Mutating a minibinder against a Pseudomonas DUF3509 protein

The target was a DUF3509 domain-containing protein from Pseudomonas.

Target sequence: MDNPFKYLSDAFKDDFEVRFVIERMDGSLVLVLSDNERVKVRRALSGDQLGDPDRLEQIVQSIRFGLAIDSGDGLSGLDRLSAEGLHRAG

Starting binder sequence: SKLRNMVSKVLKDSDVSIDVMINYLLGKIKKEFFSSESQKELFSKLSKEFWDEKLEKLKKEYKNKSKKEMEKVLVEAFEELIEEVENN

Here is the predicted structure of the unmutated complex.
């Protein structure tokens, strides 16, 4: 994969505004995902991670896991209805 | 050249800002052109000093340059930085 920015953007653009921020000129950057101008994720990525498709895939999954935990464990989470999906069909 | 190919690939398919592209190239060059950690550290230091000074001008000029012109600018800048590391 020669364009990690398109890969990362495509992975999250349906739900977030995707930005890349530079804090150090050392090949690293910070992936910032915002929802309605509110930052939901800030994840630092090294140059080695950006250059490795398998590492990028692992990073995407890690971010998605953290987002799921935050939405499920947040004070506003859908603290109830986990049963509404699959088992309510019966 | 190896450097020109790297720069060309980044410019071809990217819609990110020029500073993001430069930083990505910095990381790839550091990994692919130097094996010694002291060379990598020197490259990072020199690159930061160079781009801290030049980046704002380049961002203004980027909008007025073709991708081919931008390729030349980036290749020449990083060639100078690589040469400086190799001479130290």
């Amino acid at each position: 994969m020669d364009n990690p920015f398109k890969y990362l953007s495509d992975a999250f653009k349906d739900d977030f505004e995707v930005r890349f921020v530079i804090e150090r000129m050392d090949g690293s950057l910070v992936l910032v995902l915002s929802d309605n101008e509110r930052v939901k994720v800030r994840r630092a990525l090294s140059g080695d991670q950006l250059g490795d498709p398998d590492r990028l895939e692992q990073i995407v999954q890690s971010i998605r896991f953290g987002l799921a935990i935050d939405s499920g464990d947040g004070l506003s989470g859908l603290d109830r209805l986990s049963a509404e999906g699959l088992h309510r069909a019966g | 050249s190896k450097l020109r190919n790297m720069v060309s690939k980044v410019l071809k398919d990217s819609d990110v800002s020029i500073d993001v592209m430069i930083n990505y190239l910095l990381g790839k060059i550091k990994k692919e052109f130097f094996s010694s950690e002291s060379q990598k550290e020197l490259f990072s230091k020199l690159s930061k000093e160079f781009w801290d000074e030049k980046l704002e001008k380049l961002k203004k000029e980027y909008k007025n340059k073709s991708k081919k012109e931008m390729e030349k600018v980036l290749v020449e800048a990083f060639e100078e930085l690589i040469e400086e590391v190799e001479n130290n």

Every structure and binding verdict here came from prediction, and none from measurement.

The first step mutated the binder's serine 14 to glutamine, in a loop, and leucine 26 to arginine, in helix 2. Neither had known contacts, because the starting design could not be placed reliably on the target. For this pair, the predicted binding verdict was unfavorable. The variant could not be placed either, so no contacts explained the result, and the starting design remained the parent.

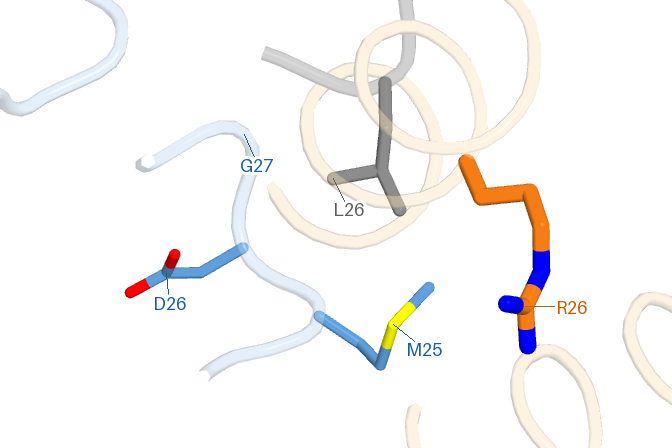
Leucine 26 to arginine is shown near target Met25, Asp26 and Gly27, with the old side chain gray, the new one orange and target residues blue. Here and below, any dashes link polar atoms that lie close in one sampled model; the text goes by what most predictions agree on, which may be fewer bonds.

Step 2 changed valine 20 to phenylalanine and asparagine 23 to tyrosine, both in the binder's helix 2 and both without defined partners. The predicted consequence was weakened binding. The larger aromatic side chains left the binding mode unresolved, and the mutations were dropped.

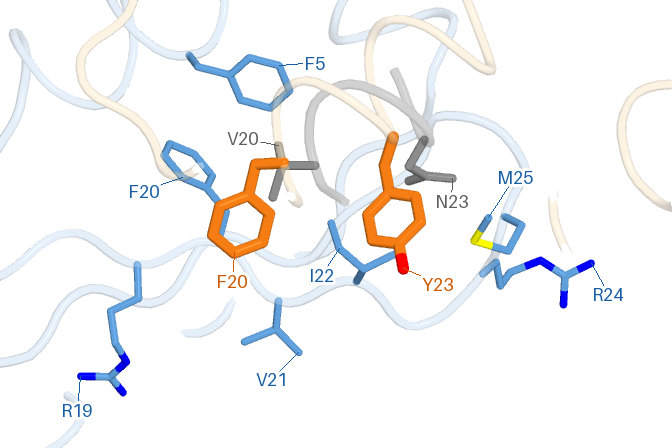
Valine 20 to phenylalanine and asparagine 23 to tyrosine are shown with target residues including Phe5, Phe20, Ile22 and Met25.

Step 3 changed tryptophan 51 to tyrosine and glutamate 53 to lysine in the binder's helix 3, again at positions with no assignable contacts. Once these mutations were made, the modelled interaction was strengthened. The binder now took a definite position, with its Tyr51 against target Met25 and its Lys53 making no lasting contact. Aromatic rings pair well with methionine, and the smaller ring may have fitted better, although neither mutation was tested alone. This variant became the parent.

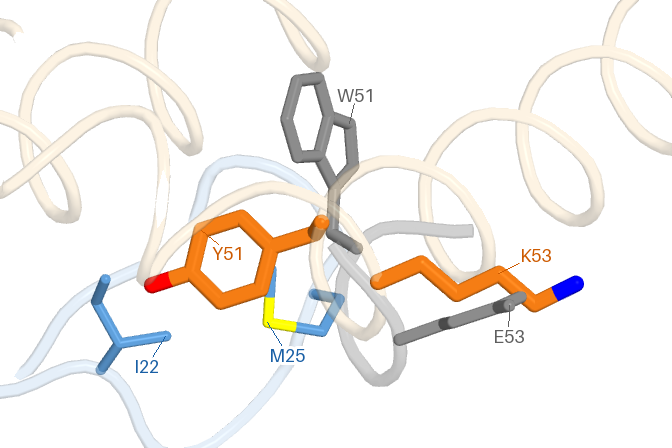
Tryptophan 51 to tyrosine and glutamate 53 to lysine are shown with target Ile22 and Met25.

Step 4 changed lysine 9 to leucine in helix 1 and tyrosine 24 to arginine in helix 2. Binder Lys9 had formed a salt bridge with target Asp2, while binder Tyr24 had rested against target Pro4, Phe5 and Leu50 and hydrogen-bonded to the backbone of Met1. Predicted affinity after these mutations was greatly reduced, and no dependable complex emerged. Losing a charge pair and putting a charge into a hydrophobic patch were both plausible causes. The parent was kept.

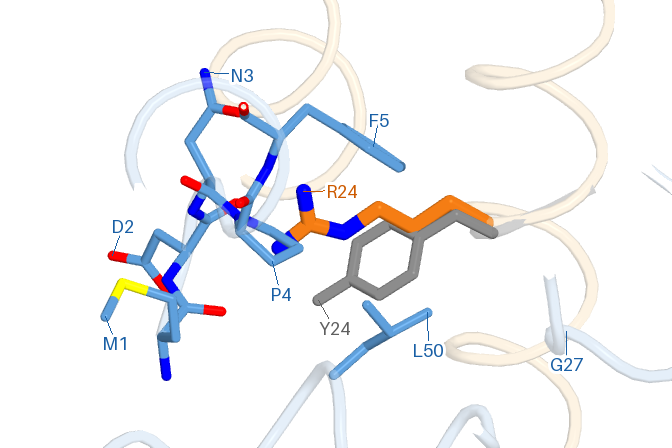
Tyrosine 24 to arginine is overlaid on the parent's pose, near target Met1, Pro4, Phe5 and Leu50.

Step 5 changed asparagine 23 to leucine. The binder's asparagine had touched target Ile22, Met25 and Gly27 and hydrogen-bonded to the backbone of Gly27 and Ser28. In the prediction, the mutation left the binder about as sticky as before. Leucine kept only the Ile22 contact, while binder Asp19 lost target Ile22 and binder Val20 lost target Phe20. The hydrogen bonds thus seemed dispensable in this parent, perhaps because burying a nonpolar side chain compensated. The mutation was not carried forward.

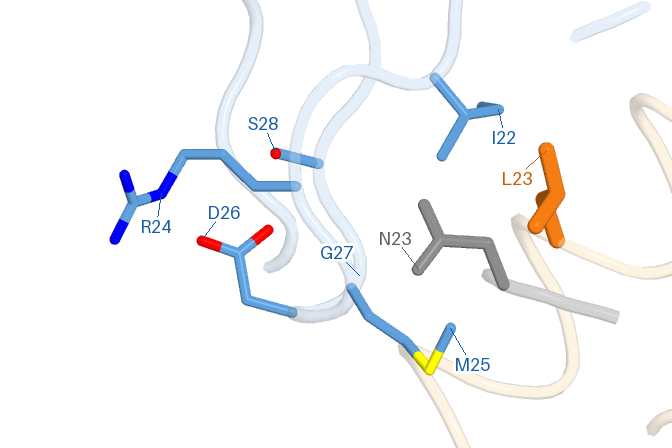
Asparagine 23 to leucine is shown beside target Ile22 and the loop from Arg24 to Ser28.

Step 6 changed glycine 27 to aspartate in the binder's helix 2, where the glycine had only grazed target Asp26 and Gly27. For this mutation, the predicted verdict was strongly favorable. The aspartate settled against both residues, and binder Lys9 gained a backbone hydrogen bond to target Asn3. Charge matching would not suggest placing one aspartate beside another. More likely, a side chain filled space that glycine had left empty, or replacing the flexible glycine steadied the helix. The variant became the parent.

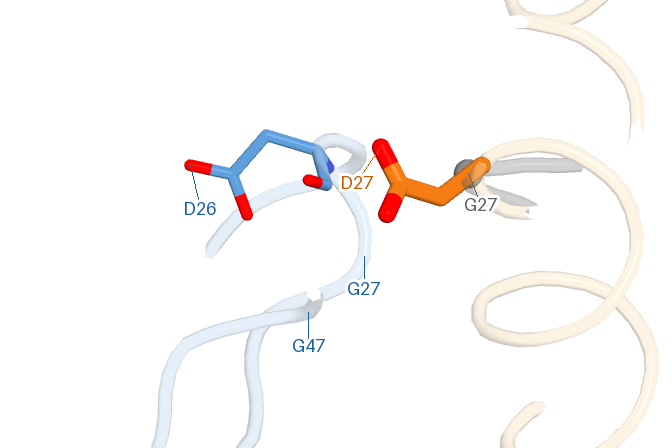
Glycine 27 to aspartate is shown with target Asp26, Gly27 and Gly47.

Step 7 changed asparagine 23 to glutamate and tyrosine 51 to lysine. In this parent, binder Asn23 touched target Ile22 and Gly27 and hydrogen-bonded to the backbone from Asp26 to Ser28, while binder Tyr51 lay on target Met25. The computed consequence was severely weakened binding, with no trustworthy placement of the binder. An acid may have suited that backbone poorly, or the methionine may have needed its aromatic partner. Both mutations were discarded.

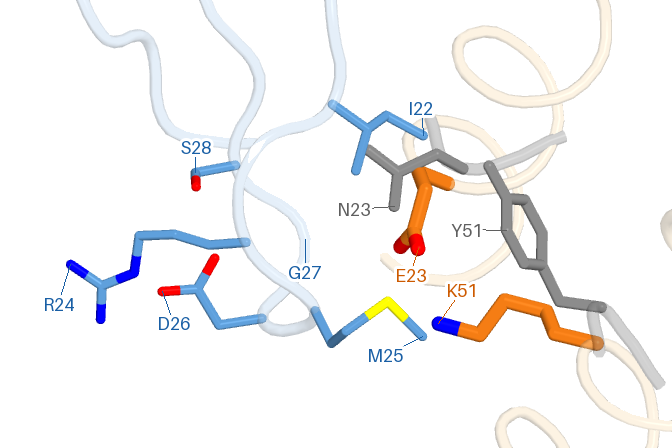
Asparagine 23 to glutamate and tyrosine 51 to lysine are shown with target Ile22 and Arg24 through Ser28.

Step 8 changed valine 16 to alanine, in the loop before helix 2, and lysine 28 to arginine, within that helix. Binder Val16 had leaned on target Phe5 and Phe20, whereas binder Lys28 had no consistent partner. With these mutations made, the predicted interaction was strengthened. Ala16 still touched both rings, and Arg28 hydrogen-bonded to the backbone of target Gly47. Binder Asp15 gained a hydrogen bond to target Ser9 and binder Met21 reached target Phe5, though binder Ser14 lost its bond to target Asn3. Arginine's reach or a closer fit around alanine could have been responsible. Both mutations passed into the new parent.

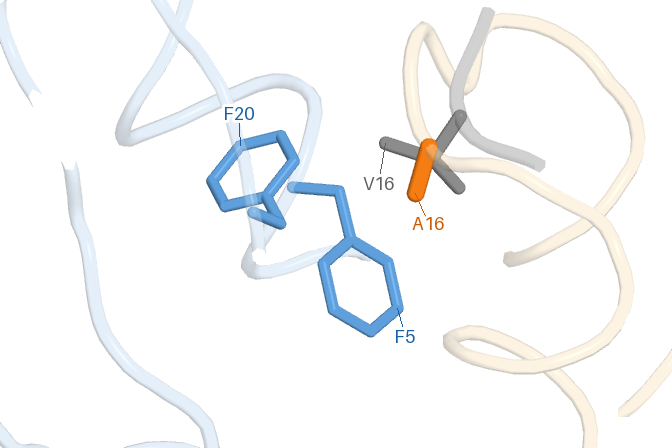
Valine 16 to alanine is shown with target Phe5 and Phe20.

Step 9 changed valine 20 to tryptophan. The binder's valine had nestled among target Phe5, Phe20 and Ile22. Expected affinity after the mutation was sharply reduced, and the complex was no longer well defined. Tryptophan is hydrophobic too, but its double ring was probably too large for the space. The parent stood.

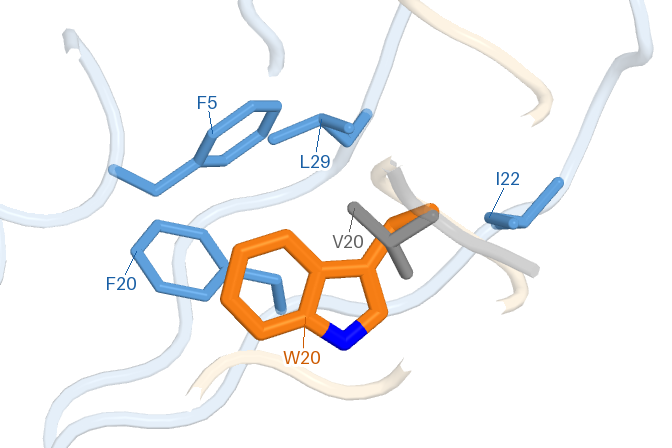
Valine 20 to tryptophan is shown with target Phe5, Phe20, Ile22 and Leu29.

Step 10 changed valine 20 to aspartate, at that same hydrophobic patch, and serine 47 to phenylalanine in helix 3, where the binder's serine had just brushed target Met25. The pair rendered the modelled binder far less sticky, with no settled position on the target. Burying a carboxylate among nonpolar side chains is costly and was a likely cause, although the added ring could also have interfered. Neither mutation was kept.

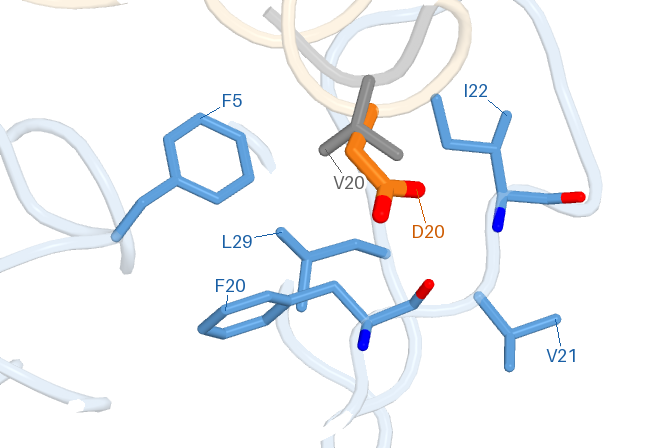
Valine 20 to aspartate is shown with target Phe5, Phe20, Val21, Ile22 and Leu29.

Step 11 changed alanine 16 to serine and aspartate 19 to arginine. Binder Ala16 had contacted target Phe5 and Phe20, and binder Asp19, in helix 2, had contacted target Ile22. Here the predicted verdict was strongly unfavorable. Arg19 still reached Ile22, but Ser16 held on to neither ring, and the hydrogen bonds from binder Lys9 to target Asn3 and binder Asp15 to target Ser9 disappeared. A hydroxyl may have been unwelcome on the aromatic surface, or the charge reversal may have shifted the binder. The parent was retained.

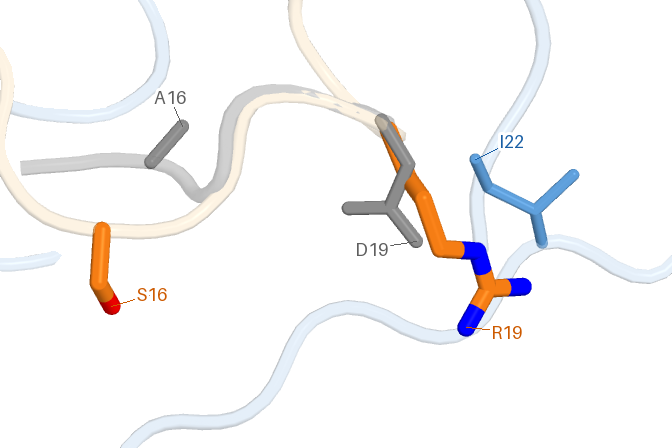
Alanine 16 to serine and aspartate 19 to arginine are shown with target Ile22, with the parent overlaid on the variant's pose.

Step 12 changed lysine 9 to phenylalanine and asparagine 23 to glutamate. The binder's lysine had engaged target Asp2 and Asn3, and its asparagine had bonded to the target backbone from Asp26 to Ser28. The predicted consequence was much weaker binding, and no convincing arrangement remained. Each mutation echoed an earlier loss, one removing the salt bridge and the other placing an acid at position 23, so the blame could not be divided. Both were dropped.

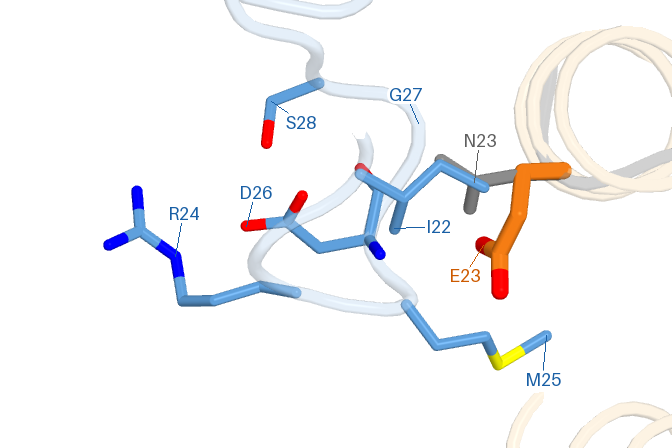
Asparagine 23 to glutamate is overlaid on the parent's pose, beside target Ile22 and Arg24 through Ser28.

Step 13 changed valine 20 to alanine, at the binder position facing target Phe5, Phe20 and Ile22. Once this mutation was made, the computed interaction was roughly preserved. Alanine kept Phe5 and Ile22 but lost Phe20. Binder Asp19 also left target Ile22, while binder Arg28 gained a hydrogen bond to the backbone of target Met1. The site apparently tolerated a smaller nonpolar group more readily than a larger one. The parent kept its valine.

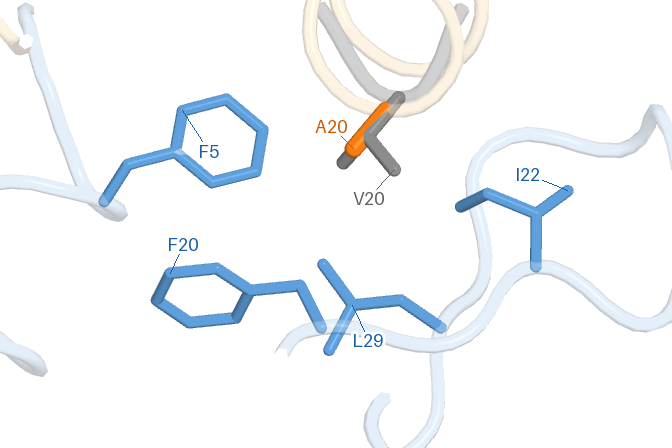
Valine 20 to alanine is shown with target Phe5, Phe20, Ile22 and Leu29.

Step 14 changed glutamate 86 to leucine in the binder's helix 4, where the glutamate had made no persistent contact. Predicted affinity afterward was essentially unchanged. Leucine found no partner either, presumably because it lay too far from the target, and it was not adopted.

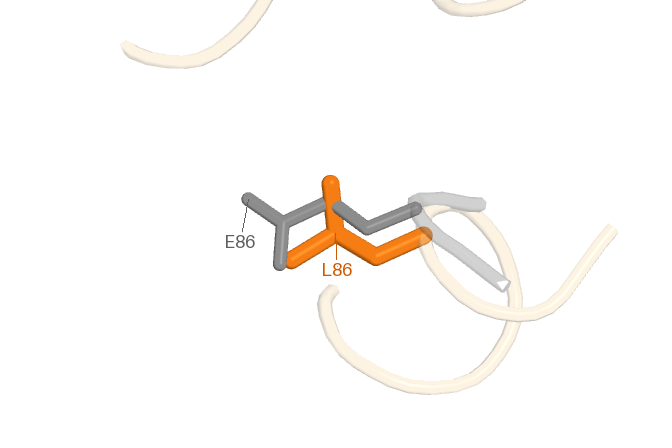
Glutamate 86 to leucine is shown with no target residue near enough to draw.

Step 15 changed asparagine 23 to aspartate, replacing the binder amide that had bonded to the target backbone from Asp26 to Ser28. This rendered the binder far less sticky in the prediction. It took a different pose, in which its Asp23 formed salt bridges with target Arg43 and Arg55 and a hydrogen bond with Ser62. Aspartate is about the size of asparagine, and leucine had been tolerated without hydrogen bonds, so the likeliest problem was negative charge at this particular spot on the target loop. The parent was unchanged.

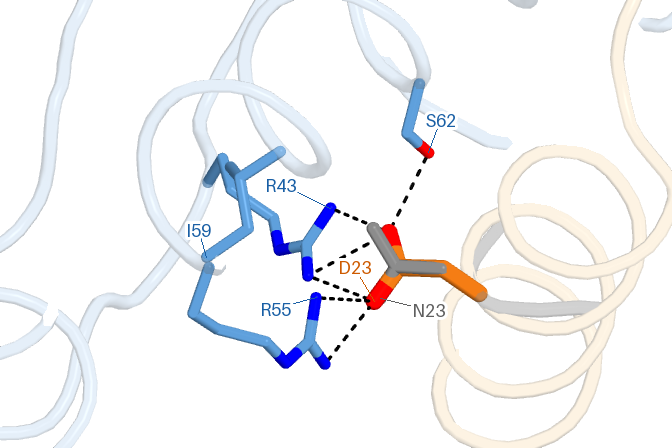
Asparagine 23 to aspartate is shown with target Arg43, Arg55, Ile59 and Ser62, with the parent overlaid on the variant's pose.

Step 16 changed asparagine 23 to tyrosine and arginine 28 to histidine. Binder Asn23 had held the target loop around Gly27, and binder Arg28 the backbone of target Gly47. For this pair, the computed verdict was strongly unfavorable. Yet Tyr23 spread across target Ile22, Met25, Gly27, Ser28 and Leu29 and hydrogen-bonded to the loop backbone, and binder Val20 reached target Leu29. Meanwhile His28 had no stable partner, binder Asp19 lost target Ile22, and binder Asp27 lost target Asp26. The bulky ring may have pushed its neighbors off the target, or the arginine's bond may have been missed. The variant was set aside.

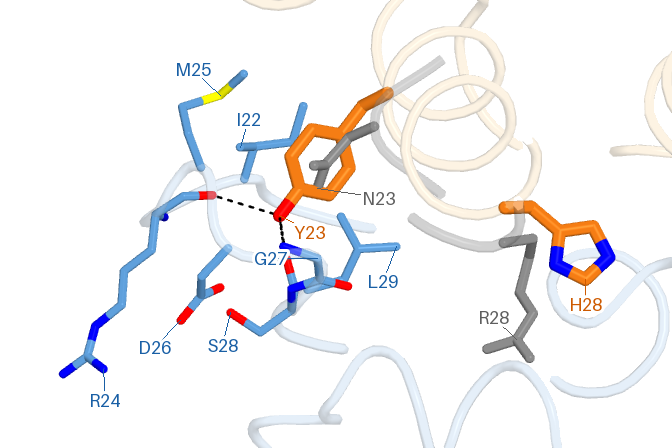
Asparagine 23 to tyrosine and arginine 28 to histidine are shown with target Ile22 and Arg24 through Leu29.

Step 17 changed serine 38 to alanine in the binder's helix 3, at a position with no regular target contact. The predicted consequence was binding preserved at about the parent's level. Alanine also stayed clear of the target, which probably explained the result, and the serine was retained.

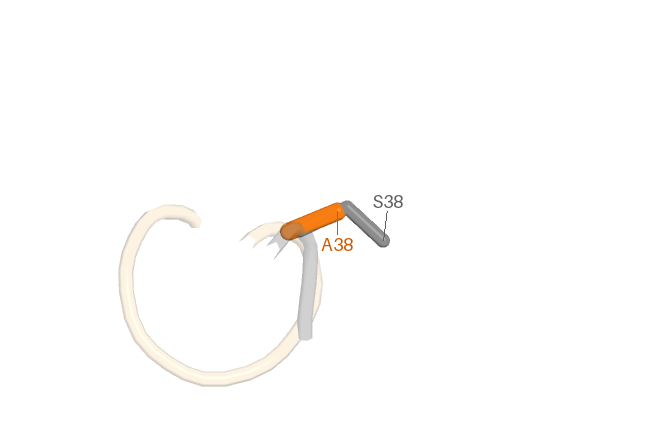
Serine 38 to alanine is shown with no target residue within drawing range.

The best design overall was the parent made in step 8, which had a confidently modelled interface and was predicted to bind far better than the start. It carried valine 16 to alanine, glycine 27 to aspartate, lysine 28 to arginine, tryptophan 51 to tyrosine and glutamate 53 to lysine.

Final binder sequence: SKLRNMVSKVLKDSDASIDVMINYLLDRIKKEFFSSESQKELFSKLSKEFYDKKLEKLKKEYKNKSKKEMEKVLVEAFEELIEEVENN

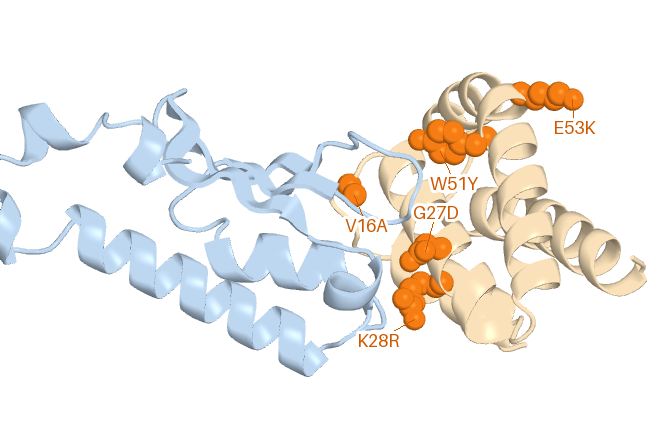
The whole final complex is shown with the target pale blue, the binder pale orange and the side chains that differ from the start as orange spheres.

The predictions favored a binder that laid helix 2 and the preceding loop across the target's hydrophobic patch. Target Phe5, Phe20 and Ile22 were best met by compact nonpolar side chains, with alanine at binder position 16 and valine or alanine at 20. Binder Tyr24 covered target Pro4, Phe5 and Leu50, and binder Tyr51 met target Met25. Along the target loop from Asp26 to Ser28, the predictions favored an uncharged, medium-sized residue such as asparagine at binder position 23, and aspartate over glycine at 27, the only gain traced to a single mutation. Polar contacts completed the interface, with binder Lys9 and Lys31 pairing with target Asp2 and Asp48, and binder Asp15 and Arg28 bonding to target Ser9 and Gly47, respectively.

The predictions most clearly disfavored tryptophan at binder position 20 and aspartate at 23. Paired mutations also argued, less directly, against phenylalanine or aspartate at 20, glutamate or tyrosine at 23, serine at 16 with arginine at 19, a charged replacement for Tyr24 or Tyr51, and the loss of Lys9 or Arg28. Mutations away from the interface, at 38 and 86, left predicted binding about where it was.